Student: The target is the antitoxin HigA-1 from Rhodospirillaceae, possibly just one domain of it: MYKLNREPTHPGVILKEFFLEPNNISVLAFAAEAGLSRKHLSQIVNGHAGITPDTAVRIAAVIGNTAQFWMNGQTAYDLWHAEKRLAEGKPVRRNAFAIKRRDEAA

The starting design is an 82-residue minibinder: SNSSFNQLVIADYKDGDKDKQLLFIADPFGQWISIDGKKIELKDLPAELEIKSENEFTLTAKLDGKTITLKYKNGEAEVTAQ

The predicted pose of the binder on its target:
Amino acid sequence: MYKLNREPTHPGVILKEFFLEPNNISVLAFAAEAGLSRKHLSQIVNGHAGITPDTAVRIAAVIGNTAQFWMNGQTAYDLWHAEKRLAEGKPVRRNAFAIKRRDEAA
Amino acid sequence: SNSSFNQLVIADYKDGDKDKQLLFIADPFGQWISIDGKKIELKDLPAELEIKSENEFTLTAKLDGKTITLKYKNGEAEVTAQ
């Protein structure tokens, strides 16, 4: 995943703004179809809880897209926050061991 | 559109002196971009999406007098605005 300098949109907010709201689907109705509690889905769409693989499979099934779509969004969000925490702490040396990369011929 | 093409791409880019972030979403139900939270459906723009595979595609869109180009290959995204 490409490194981001700015906080990406939470994948739960993507679910809300690009899928639920444009199609007039309530959190209650979507949670029922996905087998999620309304409280849990509300936390996801407000950006207060992440999308786990189990939740991603459920959301993707109901939406009609892929679990990987949702996991990619969650991964981008999580990596940004991990990089932010790293930048706020003691520096880590990039390429500290100068590990050579090998191109694996296919 | 291609019903098997599903993509979520987030990439930083520069628009002149300004730092911006592009979110590109494609799925069977539609295609969108969002620039710093301002969402726009691709059908509402002069835009072209050239798909070679799920791992390689190019989006070109005209917005606010500029051409925004997203080139995606194997998990790496490059966005330019001109």

How does it sit?

Tutor: Every structure and outcome here is a prediction, with no binding measurements behind it. The binder lays a sheet against the target. Its L8, L23, I25, W32 and S34 cover a hydrophobic patch around target I14, F18 and F69. Binder I10 rests on target L4 and P8, while binder D12, D19, Q21 and D36 make polar contacts with target R6.

Student: The first trial is F29M, in a binder loop where phenylalanine touches target I63. What happens?

Tutor: Predicted affinity rises. The methionine lies against target F19, and binder D27 gains a hydrogen bond to target N65. A flexible side chain may fit this edge better than a rigid ring. F29M enters the parent sequence, the best design so far, on which each trial builds.

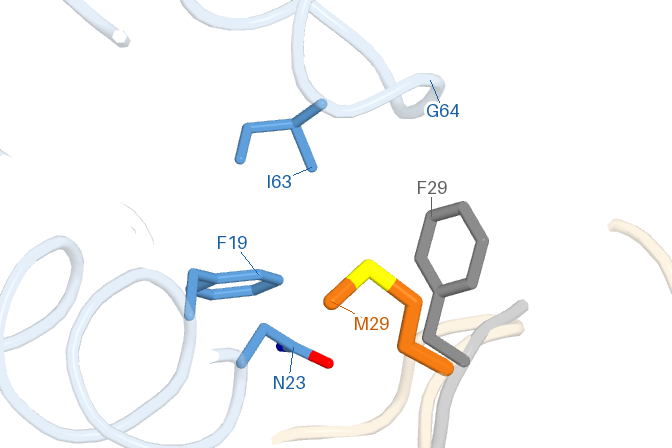
F29M beside target F19 and I63, with the old side chain gray, the new one orange and target residues blue. Only one of the repeated predictions is pictured each time, with dashes for its possible hydrogen bonds; the text counts only contacts that most of the models share.

Student: What about L8F? That first-strand leucine contacts target I14, F69 and G73.

Tutor: Predicted binding is much weaker, and no reliable pose emerges. The ring is probably too bulky so close to the target's helices.

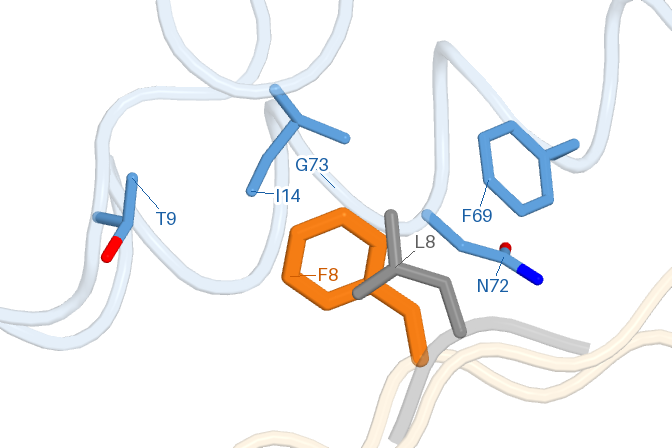
L8F with target I14, F69 and G73.

Student: And I25N, on the second strand, where isoleucine meets target F18 and F69?

Tutor: It ranks far lower, with no dependable placement. Asparagine is similar in size, but its amide would likely lack hydrogen-bond partners between those rings.

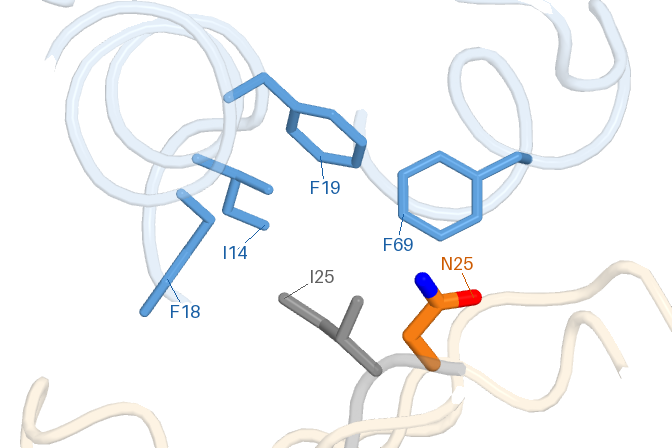
I25N with target F18, F19 and F69.

Student: Binder D27 touches target F19 and hydrogen-bonds to target N65. How does D27Q do?

Tutor: Predicted affinity is about the same. Glutamine keeps the F19 contact without the hydrogen bond, so that bond and the charge seem dispensable. The parent sequence stays.

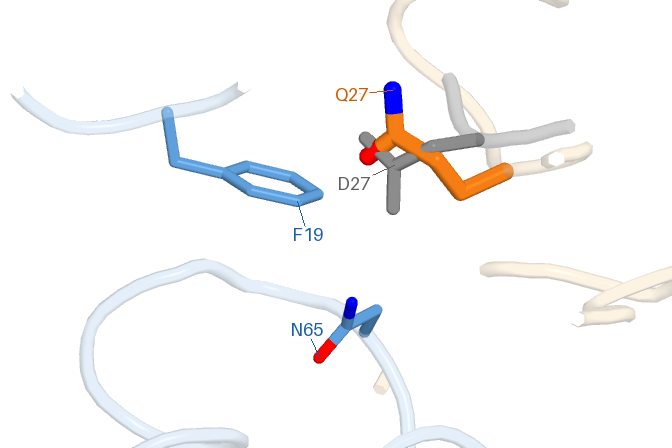
D27Q with target F19 and N65.

Student: Next is L8E/L23I. Both leucines touch target I14, and binder L23 also reaches target F18.

Tutor: The pair comes out far behind in the prediction, and its pose is uncertain. Burying glutamate's charge is a plausible cause, though isoleucine's different branching could contribute.

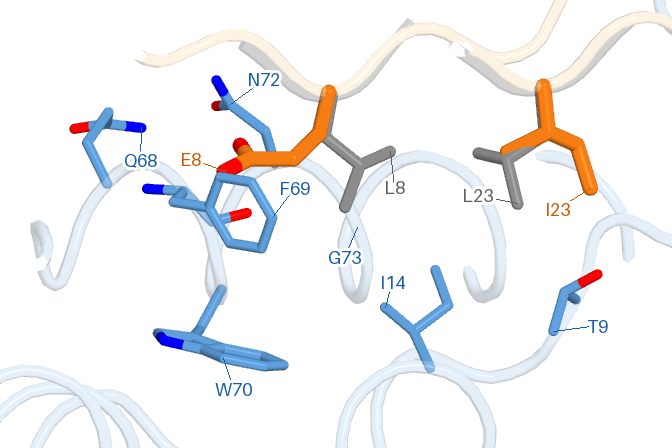
L8E/L23I laid onto the earlier design's pose, near target I14, F69 and G73.

Student: How about I25Y/K39R? Binder I25 sits on the aromatic patch, while K39, on the fourth strand, lies against target F18 and hydrogen-bonds to the backbone of target E17.

Tutor: Predicted affinity falls sharply, leaving no trustworthy pose. Tyrosine may crowd the patch, but its effect cannot be separated from arginine's.

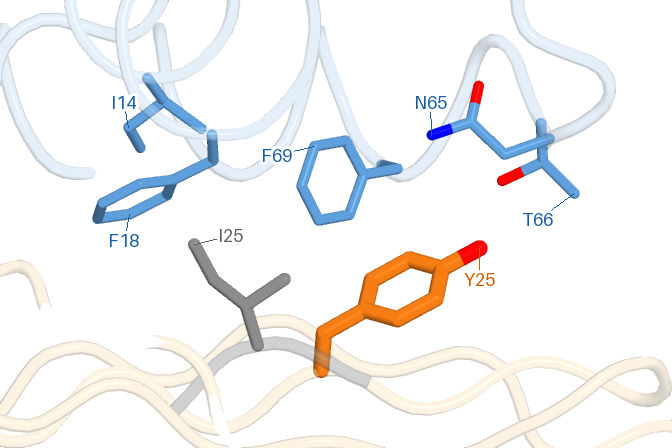
I25Y with target F18 and F69.

Student: Q21F/I25V/K39Q changes those same two positions, plus the glutamine that hydrogen-bonds to the backbone of target R6.

Tutor: This ranks much lower, and the binder has no clear placement. Phenylalanine cannot make that bond, valine offers less hydrophobic surface, and glutamine lacks lysine's charge. Any of these could matter.

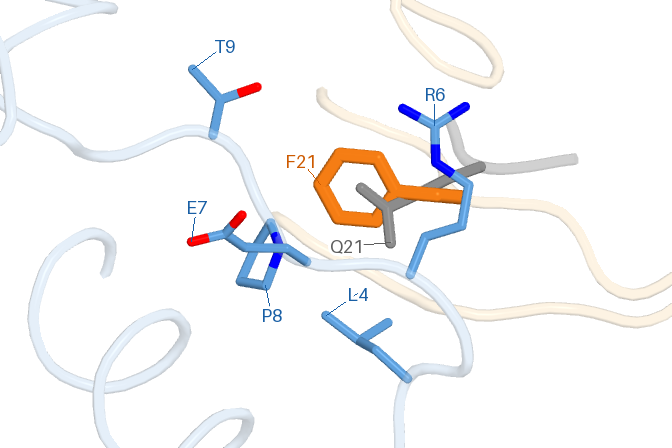
Q21F with target R6, P8 and T9.

Student: What does K39F do alone, replacing the lysine that meets target E17 and F18?

Tutor: Predicted binding is weaker, and the pose is in doubt. A ring could pack against F18, but cannot donate lysine's hydrogen bond.

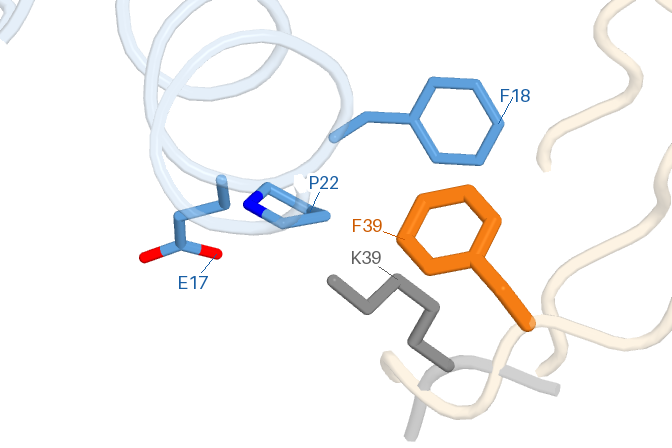
K39F with target E17, F18 and P22.

Student: And K39V at the same spot?

Tutor: It is predicted to destabilize the complex greatly, again without a settled pose. Valine lacks both the amino group and the reach. Lysine probably suits this site because its long stem covers target F18 while its tip binds the backbone.

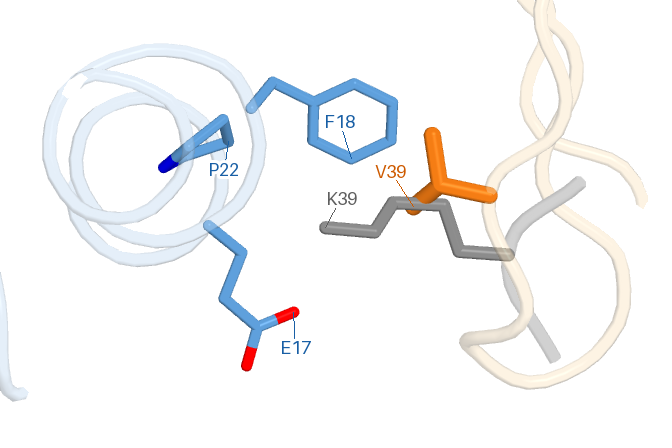
K39V with target E17, F18 and P22.

Student: E76D shortens an eighth-strand residue that has no lasting contact with the target.

Tutor: The two rank about level. Aspartate keeps the charge and makes no lasting contact either, so the parent sequence is retained.

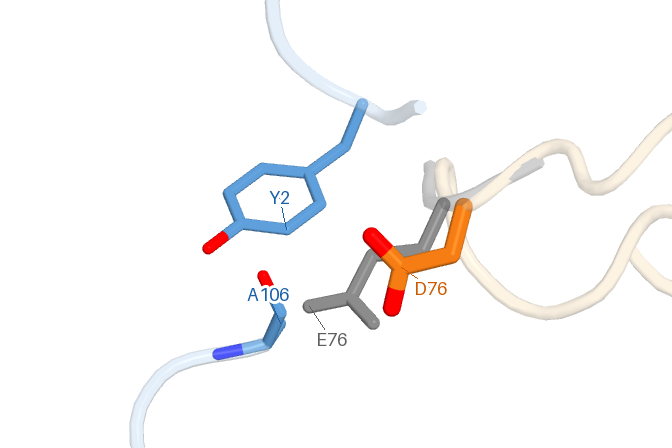
E76D with target Y2 and A106.

Student: What of Q7E, where the first-strand glutamine only grazes target F69?

Tutor: Predicted affinity is essentially unchanged. Glutamate grazes F69 too, and its charge presumably stays exposed to water. The change is not kept.

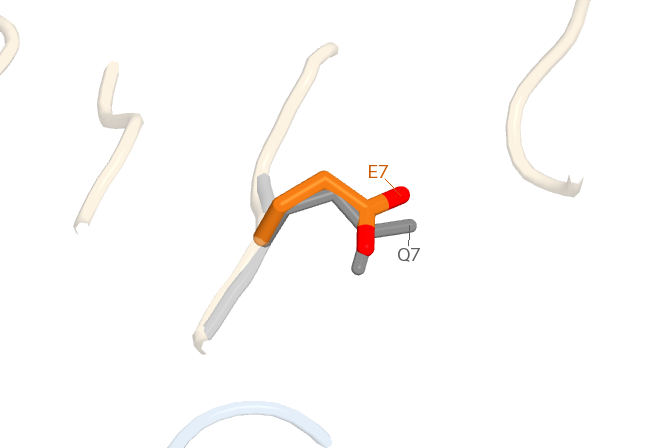
Q7E, with no target residue close enough to be drawn.

Student: Now A11H/I25Y/D27L. Binder A11 brushes target L4, I25 meets target F18 and F69, and D27 contacts target F19 and N65.

Tutor: It falls far behind in the prediction, with no credible pose. Both variants containing I25Y fare badly, which casts suspicion on tyrosine without isolating it.

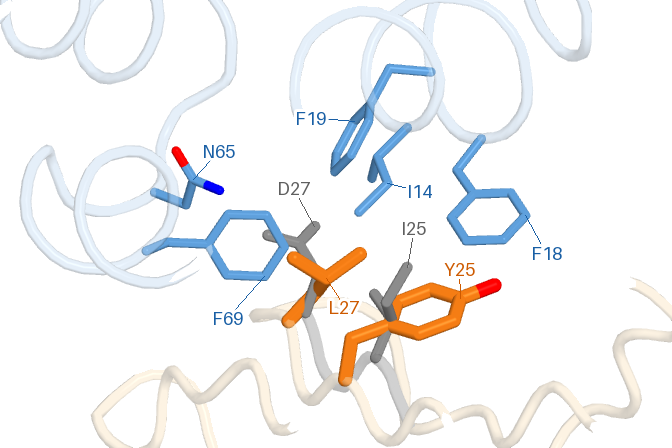
I25Y/D27L with target F18, F19, N65 and F69.

Student: And N2D/D27S? Binder N2 is in a loop with no regular target contact, and D27 still meets target F19 and N65.

Tutor: Predicted binding is much stronger. D2 stays clear of the target, while S27 keeps the F19 contact without the N65 hydrogen bond. Binder I25 now reaches target F19, P28 meets target G64, and M29 meets target N23, although L8 leaves target G73. The smaller serine may let this region settle closer, but neither change is tested alone. Both join the parent sequence.

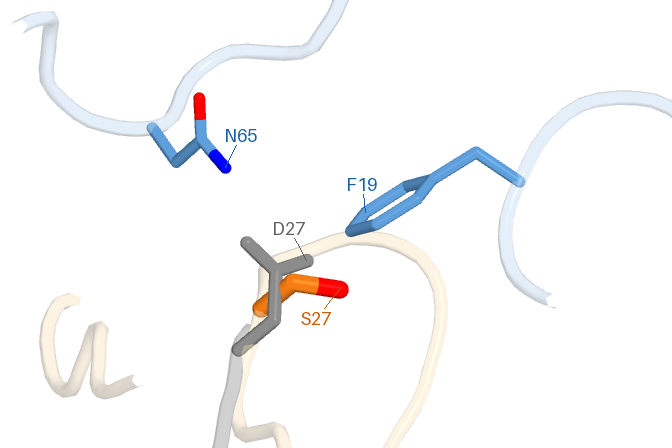
D27S with target F19 and N65.

Student: Then N6F/D12E. Binder N6, in a loop, touches target N65. D12 lies against target L4 and N5 and hydrogen-bonds to the backbone at N5 and R6.

Tutor: Predicted affinity falls. Yet F6 spreads over target G64, N65 and T66, and E12 keeps aspartate's contacts while adding a hydrogen bond to target N5. Binder L8 regains target G73, and M29 loses target N23. These contacts don't readily explain the drop.

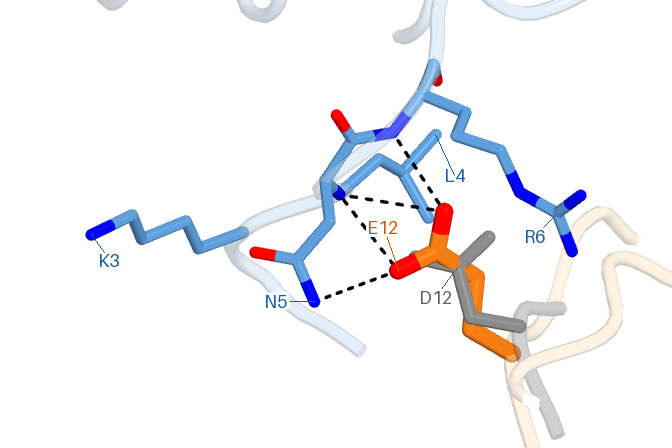
D12E with target L4, N5 and R6.

Student: What about Q21E/K39R/A77F? Binder Q21 and K39 hydrogen-bond to the backbone at target R6 and E17 respectively, and A77 has no stable contact.

Tutor: It ranks lower. E21 shifts to target P8 and T9, hydrogen-bonding to T9. R39 lies against target E17 and F18 without the backbone bond, and F77 reaches target Y2. Binder D12 gains a bond to target N5, while L23 loses target I14. The new contacts may not repay the lost backbone bonds and central packing.

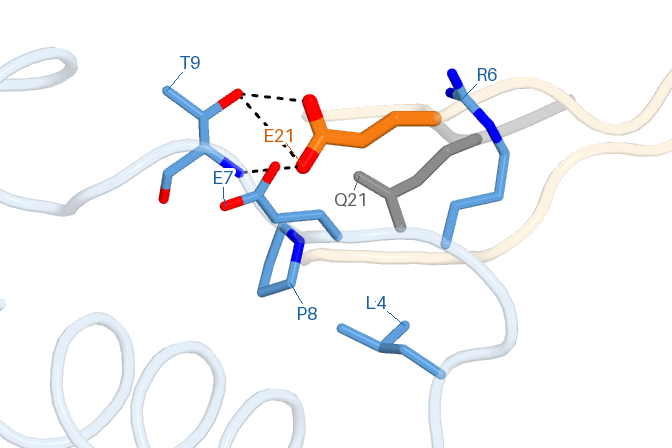
Q21E with target R6, P8 and T9.

Student: Next comes S27A/P28M/E76Q. Binder S27 touches target F19, the loop residue P28 rests on target G64 and N65, and E76 now brushes target M1.

Tutor: Predicted binding is far weaker. A27 keeps F19, but M28 only skims G64, and Q76 drifts from the target. Binder M29 loses target N23 and S34 loses target F18, though L8 regains target G73. Proline's rigidity may have held the loop in shape, but losing serine's hydroxyl could also matter.

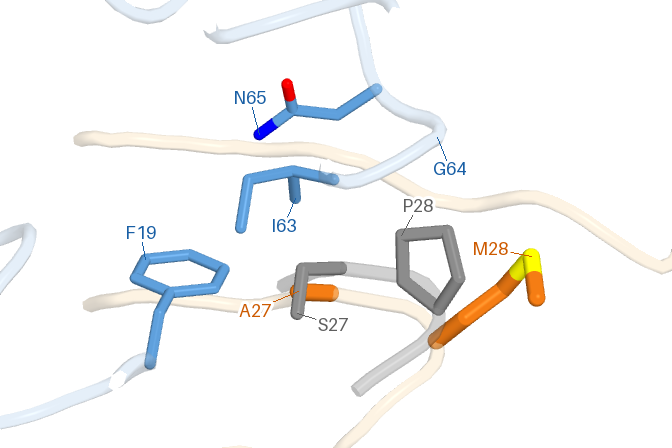
S27A/P28M with target F19, G64 and N65.

Student: How does I35V do? That third-strand isoleucine has no persistent target contact.

Tutor: It comes out about even in the prediction. Valine also stays off the target and suits a strand similarly. The parent sequence stands.

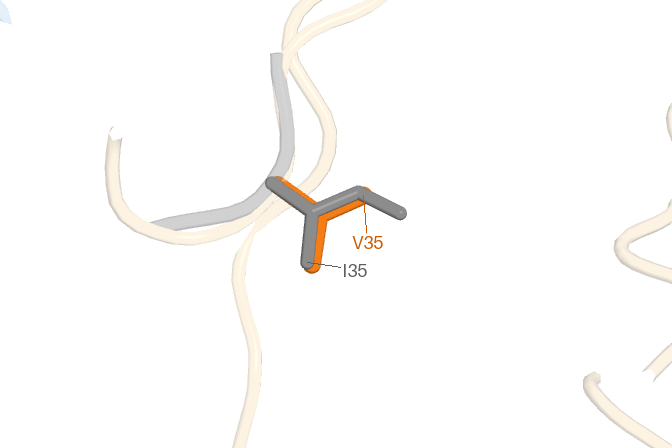
I35V, with no target residue near enough to be drawn.

Student: And D19E/I35V/I40S? Binder D19 hydrogen-bonds through its backbone to target R6, and the two isoleucines make no regular contact with the target.

Tutor: Predicted affinity rises, and all three changes are carried forward. E19 keeps the backbone bond, while V35 and S40 stay off the target, so the contacts don't explain the gain. Since I35V alone is neutral, D19E, I40S or the combination is probably responsible.

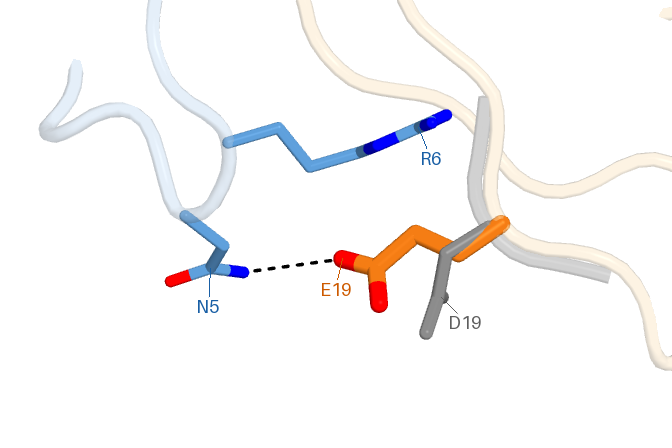
D19E with target N5 and R6.

Student: What about A11S/A26V/P28V? Binder A11 lightly touches target Y2 and L4, A26 grazes target F69, and P28 rests on target G64 and N65.

Tutor: This comes out behind in the prediction. S11 brushes only L4, V26 still grazes F69, and V28 just skims target I63 and G64. Binder D12 also loses its bond to the backbone of target R6. Again, replacing proline coincides with looser loop packing, though other changes accompany it both times.

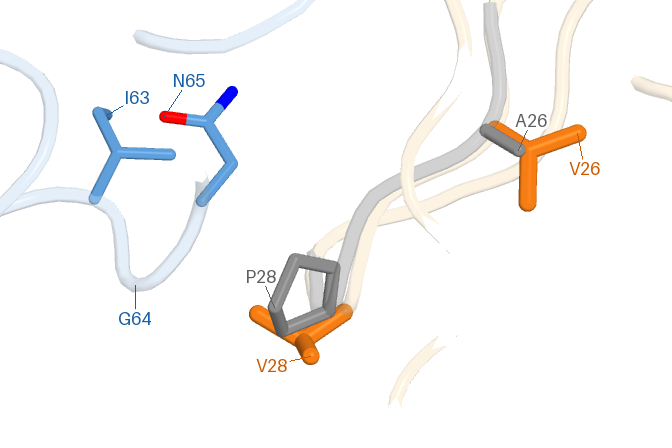
A26V/P28V with target I63, G64 and N65.

Student: Which design is best overall?

Tutor: The one carrying N2D/D19E/D27S/F29M/I35V/I40S, which ranks far higher than the start and has a confidently predicted interface: SDSSFNQLVIADYKDGDKEKQLLFIASPMGQWISVDGKKSELKDLPAELEIKSENEFTLTAKLDGKTITLKYKNGEAEVTAQ

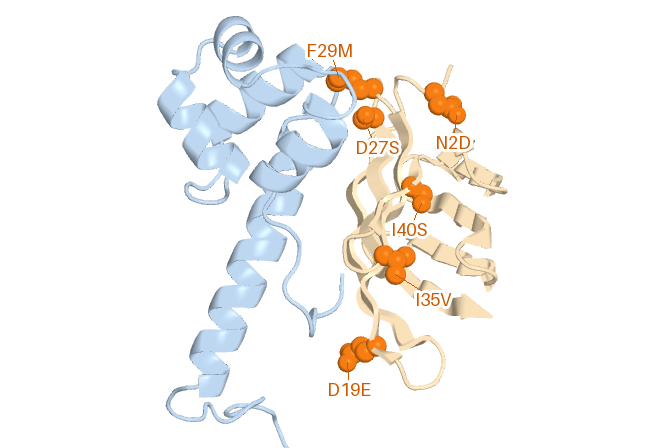
The whole final complex, with the target pale blue, the binder pale orange and side chains that differ from the start as orange spheres.

Student: So what does this target want from a binder?

Tutor: The predictions favor medium-sized aliphatic side chains over target I14, F18 and F69: binder L8, L23 and I25, with W32 and S34 also covering F18. They favor lysine at binder 39, which combines packing with a hydrogen bond to the backbone of target E17.

Along the target's N-terminal loop, the best design keeps binder I10 for packing, D12 and Q21 for bonds to the target backbone, and D36 for a salt bridge to target R6. Near target F19 and G64, the predictions favor a flexible methionine at binder 29 and, less certainly, a small serine at 27 and proline at 28.

They argue against an aromatic ring at binder 8, a polar amide at 25 and purely hydrophobic replacements at 39. A charge at 8 and tyrosine at 25 are suspect too, though tested only alongside other changes. Extra contacts at the rim do not reliably raise predicted affinity, so the central packing and backbone hydrogen bonds come first.